The target was pXO2-61 (BXB0075, GBAA_pXO2_0075), an uncharacterized protein from Bacillus anthracis. Its binding site lay across two helical stretches and the loop between them, mixing nonpolar and charged side chains.

Target sequence: MEEIKCLLCRYLKERQEKFISDWKKKVIIRERDPYKEEIIKNGEHLLSAFIMYLKEEISLQEIEITSKKIARERIDAKVNIAEFIHNTNVAKIEIMNILTLLNPDLQQYQALVKKINQFFDHLIYYTVHSYYEQKA

Starting nanobody (VHH): EVQLLESGGGEVQPGGSLRLSCAASGFTISSNDMSWYRQAPGKQREWVSVIWSGGSTEYAESVKGRFTISRDNAKNTLYLQMSSLRAEDTAVYYCARGLAFSNRDKRASWGQGTLVTVKP

Predicted structure:
């Protein structure tokens, strides 16, 4: 568990710019979105947060407060929250692909998939929940 | 060269108050998200509060209602007003630009912080 978690953290840390570059090619960012540069910046910050979460250096509470900020930006941009969900899932899929590339044993794989799911489920839930709460 | 200098720590009785200051140089605090973190002896550094560049604020549940983050843009200074202090608030307090995960350039530049001791 510790060994494969360390490998995933190191792999992502060493390749953050590449990861974000590949992610940017697959996301939906509308030309008229006044927050389009914030979308990229948020993606960079959330990748860093994910790496720190794997290392247990931050809590999910810090993700919750970031989700409120992201939700406000999506409301102010007047775009469908589905774009945020899509863009977030692109990142999750890429992380899952990297985990598969690292070829962990079954027990390590299942443990890391659980942590990956916890992070992304938490992020999506609190962003969508806050989006509709603030929009009311 | 970005610098953050914390001050205002000290010893206080339970229920007491302190105001911490963070003087910033090398950047403008009004254009940045700004946060407070703390680290108790033998524990990991934990997030306390953030003020977003737009002025809205968020607090860790453990300090909500007792601590107030604010800033003076003319002095380029961040503040943390702490009240109703408890023993578990004893820690070294640090300010940061952004959240810990959002400022790659500053991640290695945590300052010395300012010590807050709440006496039993």
């Amino acid at each position: 568990m510790e060994e494969i978690k360390c490998l995933l953290c190191r792999y992502l840390k060493e390749r953050q710019e590449k990861f974000i570059s590949d992610w940017k090619k697959k996301v939906i960012i509308r030309e008229r979105d006044p927050y389009k540069e914030e979308i990229i910046k948020n993606g960079e910050h959330l990748l860093s947060a994910f790496i720190m979460y794997l290392k247990e250096e931050i809590s999910l509470q810090e993700i919750e407060i970031t989700s409120k900020k992201i939700a406000r930006e999506r409301i102010d941009a007047k775009v469908n929250i589905a774009e945020f969900i899509h863009n977030t899932n692109v990142a999750k899929i890429e992380i899952m692909n990297i985990l598969t590339l690292l070829n962990p044993d079954l027990q390590q794989y299942q443990a890391l998939v659980k942590k990956i799911n916890q992070f992304f489920d938490h992020l999506i839930y609190y962003t969508v929940h806050s989006y509709y709460e603030q929009k009311a | 060269e970005v610098q953050l200098l914390e001050s205002g720590g000290g010893e206080v009785q339970p229920g007491g108050s302190l105001r911490l200051s963070c003087a910033a140089s090398g950047f403008t605090i009004s254009s940045n998200d700004m946060s407070w973190y703390r680290q108790a002896p033998g524990k990991q550094r934990e997030w306390v509060s953030v003020i977003w560049s737009g002025g809205s604020t968020e607090y860790a549940e453990s300090v909500k209602g007792r601590f107030t983050i604010s800033r003076d843009n003319a002095k380029n200074t961040l503040y943390l007003q702490m009240s109703s202090l408890r023993a578990e608030d004893t820690a070294v307090y640090y300010c940061a630009r952004g959240l810990a995960f959002s400022n790659r350039d500053k991640r290695a530049s945590w300052g010395q912080g300012t010590l807050v001791t709440v006496k039993p």

All structures and binding outcomes here were computed, and none was measured experimentally. Residues are numbered sequentially along each chain, without an antibody scheme.

At the start, the binder's Trp47, Trp52, Glu58 and Leu99 gathered around target Ile65. Binder Asp33 and Glu58 formed salt bridges with target Lys69 and Lys68, respectively, and framework Tyr37 hydrogen-bonded to target Glu62. In CDR3, Phe101 rested against target His45, Ser48, Ala49 and Ile58.

## Mutant 1: W52Q

The W52Q mutant's predicted affinity was about the same as that of the parent, meaning the best design so far. In CDR2, Trp52 had covered target Ile65 and Lys69, whereas glutamine only grazed Ile65, and binder Asp33 lost its salt bridge. New contacts, including binder Val50 against target Ile65, may have compensated. The parent was kept.

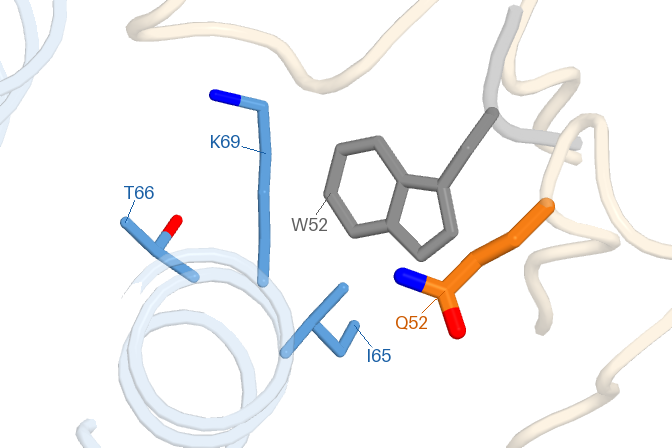
W52Q beside target Ile65, Thr66 and Lys69, with the old side chain gray, the new one orange and target residues blue. The close-ups each come from a single predicted structure, whose polar contacts are dashed; some don't hold up in repeat predictions, and the text doesn't count them.

## Mutant 2: E58D+Y59N

Predicted binding after E58D+Y59N was slightly weaker. In CDR2, Asp58 preserved glutamate's contacts with target Ile65 and Lys68 and added a salt bridge to Arg72, while Asn59 gave up tyrosine's faint contact with target Gln61. Binder Asp33 lost its salt bridge, and binder Lys64 approached the like-charged target Lys68, possibly outweighing the gain. Neither substitution was kept.

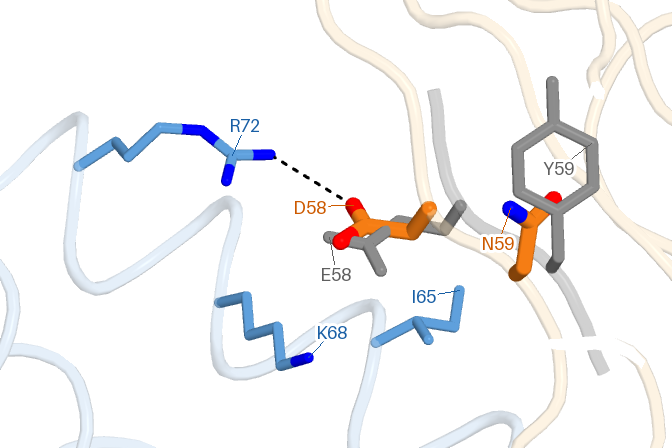
E58D+Y59N with target Ile65, Lys68 and Arg72.

## Mutant 3: D33Q+F101K

Against the parent, D33Q+F101K was computed to bind far more weakly and was dropped. The substitutions removed the CDR1 charge that paired with target Lys69 and replaced the well-packed CDR3 ring with a charged chain. Either could have been costly, but the mutant could not be placed reliably, leaving its contacts unknown.

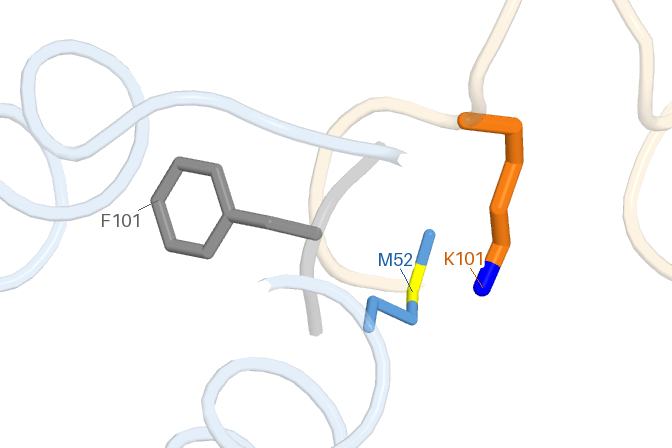
F101K near target Met52, with the old binder laid onto the new pose.

## Mutant 4: S56I

For S56I, modelled binding to the target was far higher. Ser56 in CDR2 had made no lasting contact, whereas isoleucine lay against target Arg72. Arginine has a hydrocarbon stem beneath its charged tip, which plausibly suited a branched nonpolar partner. Binder Glu61 also gained a backbone hydrogen bond with target Gln61, although binder Asp33 lost its salt bridge. This mutant became the parent.

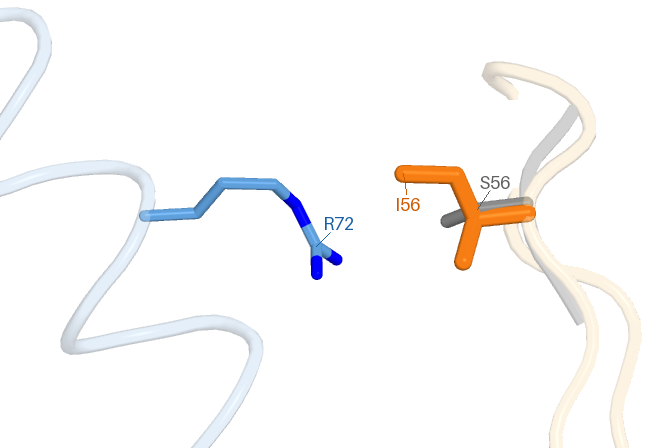
S56I with target Arg72.

## Mutant 5: G54D+A100K

With G54D+A100K, predicted engagement with the target intensified slightly. In CDR2, Asp54 formed a salt bridge with target Arg72 where glycine had made no stable contact. In CDR3, Ala100 had only brushed target Met52 and Glu62; the longer lysine lay along Met52 and Ile58 and hydrogen-bonded to the target backbone at Glu57. Either substitution could explain the gain, and both were carried forward.

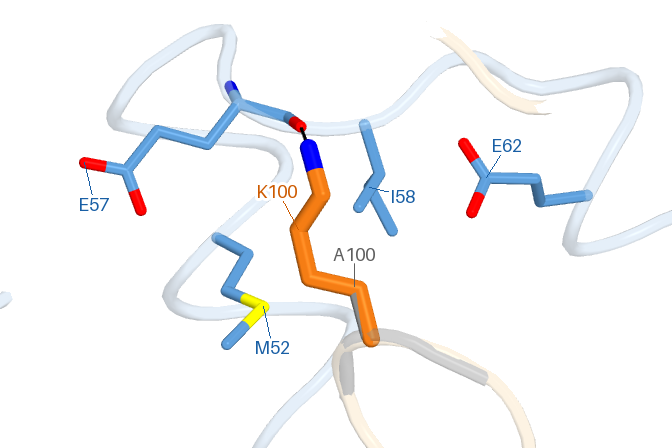
A100K with target Met52, Glu57, Ile58 and Glu62.

## Mutant 6: E58W+S102H

Modelling suggested that, upon E58W+S102H, the binder lost much of its affinity. Trp58 contacted target Ile65, Lys68 and Lys69 but forfeited glutamate's salt bridge. His102 kept serine's contact with target His45 and added a hydrogen bond. Despite other gains, framework Tyr37 and Trp47 lost hold of target Glu62, and Trp47 also left target Gln61, suggesting that the added bulk shifted the binder. The parent stayed.

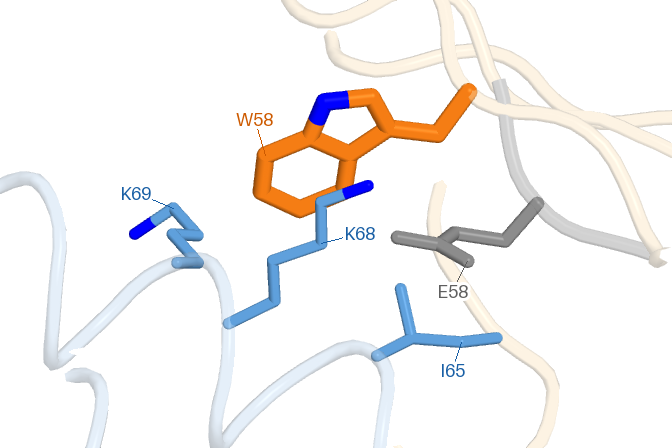
E58W with target Ile65, Lys68 and Lys69.

## Mutant 7: S102T+R107K

The S102T+R107K mutant's computed affinity appeared slightly higher than the parent's. Thr102 sat against target His45 as serine had, and neither arginine nor lysine at CDR3 position 107 made a persistent contact. These contacts did not explain the gain. Both substitutions passed into the new parent.

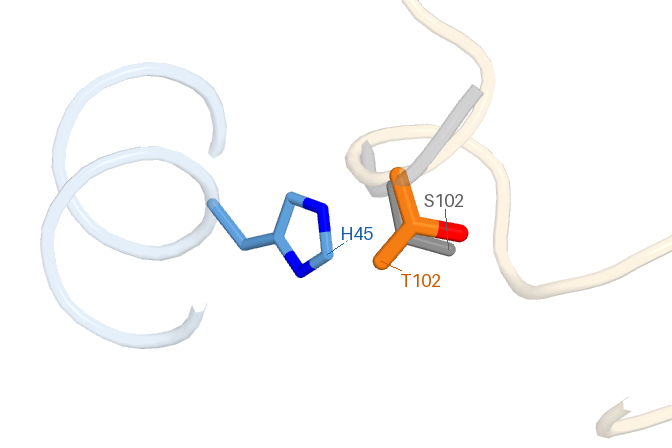
S102T with target His45.

## Mutant 8: F101L+A108D

Binding after F101L+A108D was predicted to be far weaker. The parent's Phe101 spanned target His45, Ser48, Ala49, Ile58, Ile63 and Thr66, while its Ala108 had no regular partner. The mutant had no dependable binding arrangement and was discarded. Leucine may have been too small to replace the ring, but the new charge at 108 could also have disturbed CDR3.

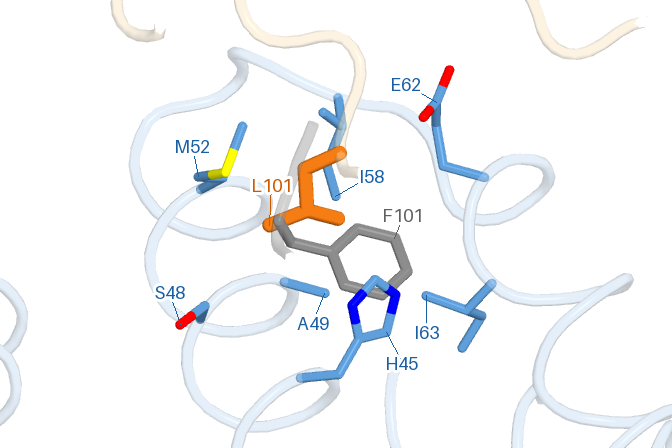
F101L with target His45, Ser48, Ala49, Met52, Ile58, Glu62 and Ile63.

## Mutant 9: E58D+R104G

Compared with the parent, E58D+R104G was roughly equivalent in predicted binding. Asp58 retained the packing on target Ile65 and the salt bridge to Lys68, so the shorter acid apparently sufficed. CDR3 position 104 made no consistent contact as arginine or glycine. The pair was not adopted.

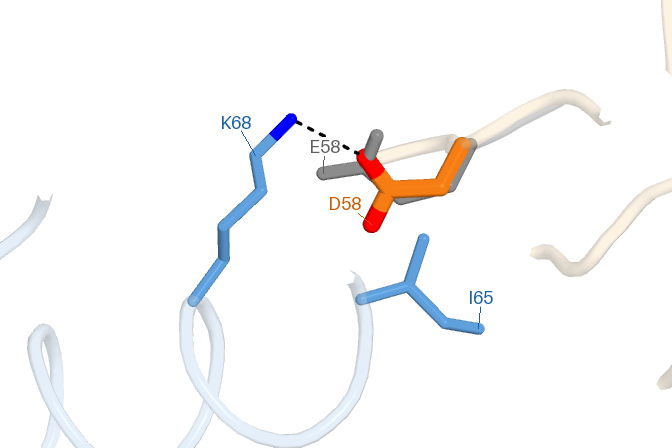
E58D with target Ile65 and Lys68.

## Mutant 10: R104P

For R104P, computed binding held steady. Proline, like arginine, had no lasting contact with the target, and CDR3 seemed to tolerate its restricted backbone. Extra packing elsewhere, including binder Trp52 against target Thr66, brought no clear benefit, and the parent remained.

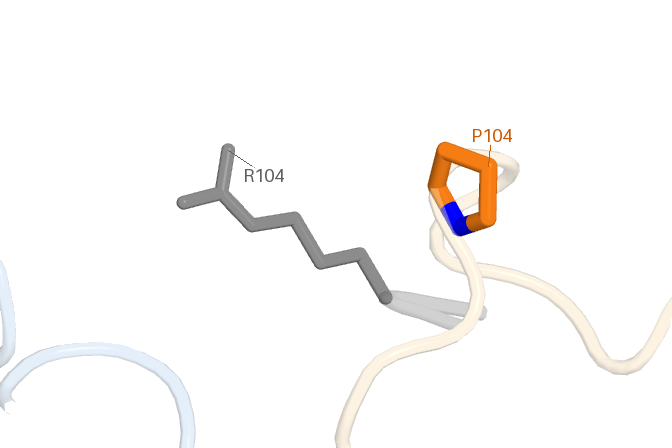
R104P with the old binder laid onto the new pose and no target residue close enough to draw.

## Mutant 11: R104H

The R104H mutant's engagement was expected to remain about level. Unlike arginine, histidine reached target Gln16 and Ser48, hydrogen-bonding to the former. However, binder Leu99 left target Ile65, and binder Asp105 came near the similarly charged target Glu44. These effects may have cancelled, and the substitution was set aside.

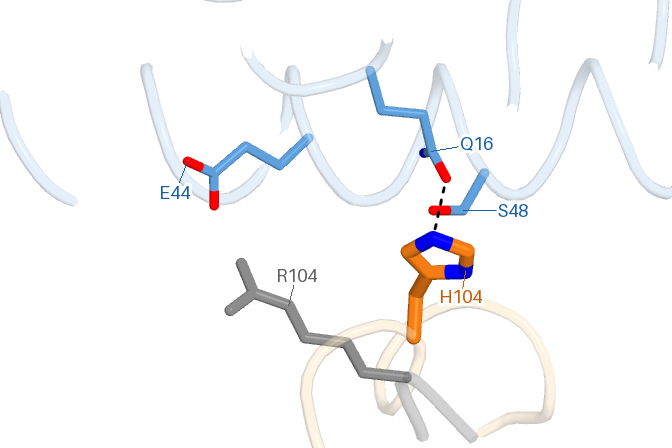
R104H with target Gln16, Glu44 and Ser48.

## Mutant 12: I56V+K100A

Modelling suggested that the binder retained its affinity upon I56V+K100A. Val56 still leaned on target Arg72, consistent with a smaller branched side chain doing the same job. Ala100 lost lysine's hydrogen bond and only skimmed target Met52, Ile58 and Glu62. A new salt bridge from binder Arg104 to target Glu17 may have offset this. The parent was unchanged.

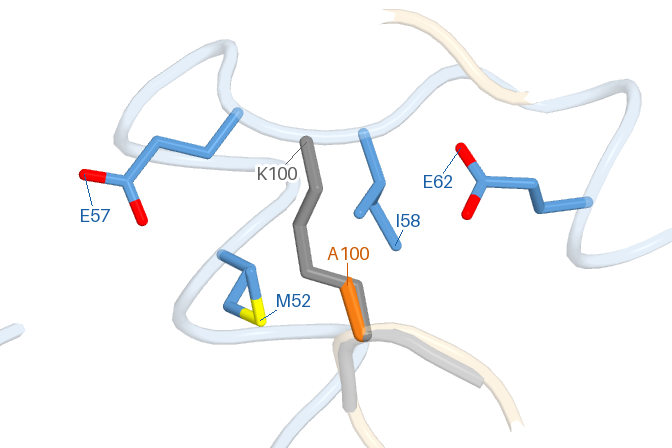
K100A with target Met52, Glu57, Ile58 and Glu62.

## Mutant 13: E58Y+T102Y

The E58Y+T102Y mutant's predicted affinity seemed much the same as the parent's. Tyr58 stayed on target Ile65 and exchanged the Lys68 salt bridge for packing, while Tyr102 contacted target His45 as threonine had. Unlike in E58W+S102H, binder Tyr37 and Trp47 kept their contacts, which may explain why these rings were tolerated. Neither was carried forward.

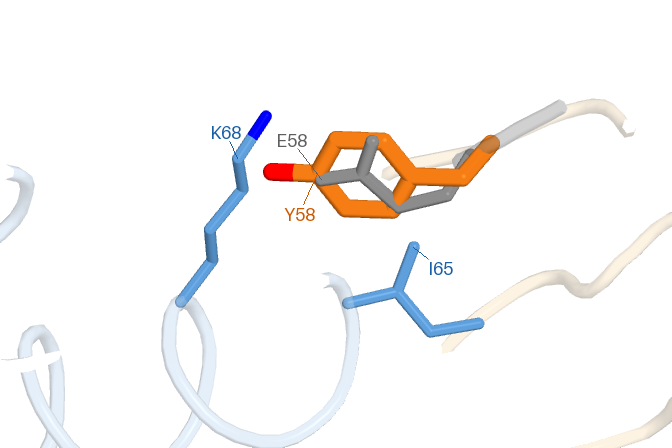
E58Y with target Ile65 and Lys68.

## Mutant 14: D33E+W52R

Modelled binding after D33E+W52R was far weaker. The parent's Asp33 was again paired with target Lys69, but Glu33 merely grazed target Ile65. Arg52 kept tryptophan's packing partners while placing a positive charge beside Lys69, plausibly turning attraction into repulsion. Binder Tyr37, Trp47 and Ile56 also lost contact with target Glu62, Ile65 and Arg72, respectively. Neither substitution could be blamed alone, and both were dropped.

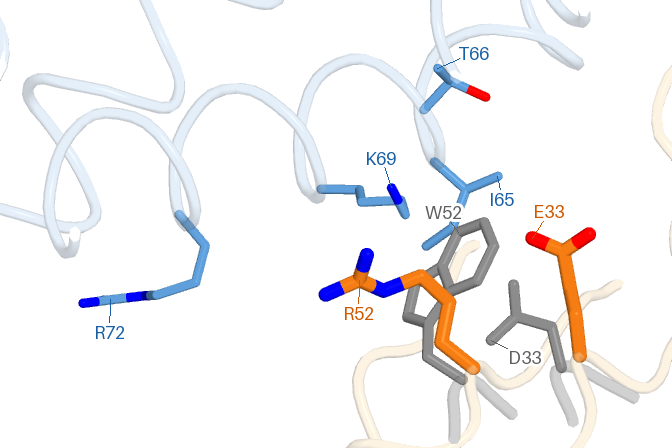
D33E+W52R with target Ile65, Thr66, Lys69 and Arg72.

## Mutant 15: K100L

Set against the parent, K100L was predicted to bind about equally well. Leucine kept lysine's contact with target Met52 but lost those with Ile58 and the Glu57 backbone, suggesting that lysine's charge and hydrogen bond were dispensable. The parent was retained.

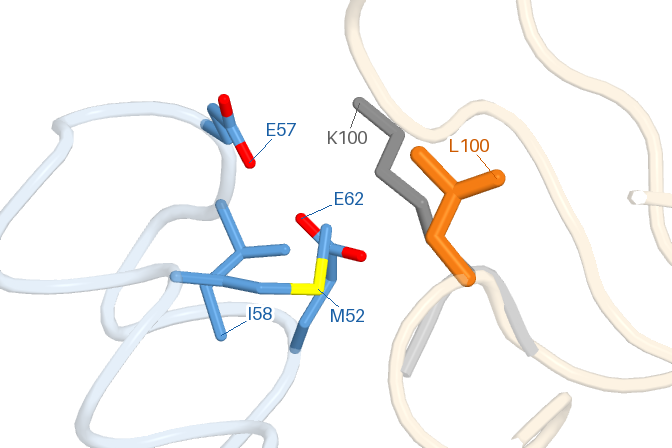
K100L with target Met52, Glu57, Ile58 and Glu62.

## The resulting design

The best design was mutant 7, carrying G54D+S56I+A100K+S102T+R107K. It was predicted to bind far better than the starting nanobody, with a confidently modelled interface.

Final sequence: EVQLLESGGGEVQPGGSLRLSCAASGFTISSNDMSWYRQAPGKQREWVSVIWSDGITEYAESVKGRFTISRDNAKNTLYLQMSSLRAEDTAVYYCARGLKFTNRDKKASWGQGTLVTVKP

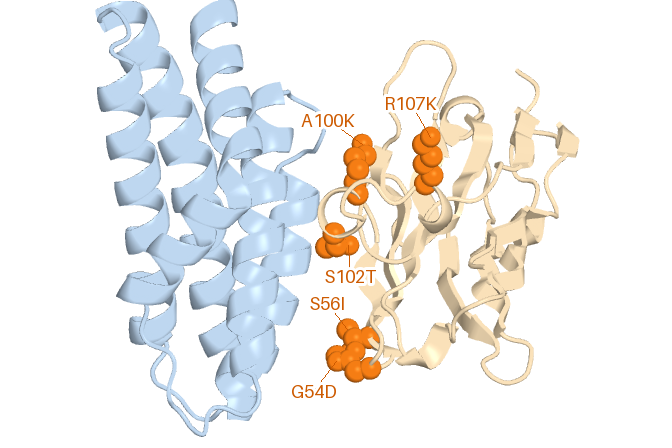
The final complex, with the target pale blue, the binder pale orange and side chains that differ from the start as orange spheres.

## What this target wants

The predictions favored a branched nonpolar side chain at binder position 56, against target Arg72. Isoleucine there gave the only large gain, and valine appeared adequate. The salt bridge from binder Asp54 to that arginine did not persist among the final contacts.

The favored interface also rested on binder Phe101, spanning both helical stretches and the loop, and on binder Trp47, Trp52, Glu58 and Leu99 around target Ile65. Acids at binder positions 33 and 58 complemented target Lys69 and Lys68, while framework Tyr37 and Trp47 held target Glu62. There was latitude in the binder: position 52 accepted glutamine, 100 accepted leucine, and 104 accepted varied side chains. In paired substitutions, position 58 tolerated aspartate or tyrosine, and 102 threonine or tyrosine.

The predictions argued against replacing binder Phe101, putting positive charge beside target Lys69, or adding bulk that might loosen the framework contacts. Each of these cautions came from double mutants, so the responsibility of any single substitution remained an inference.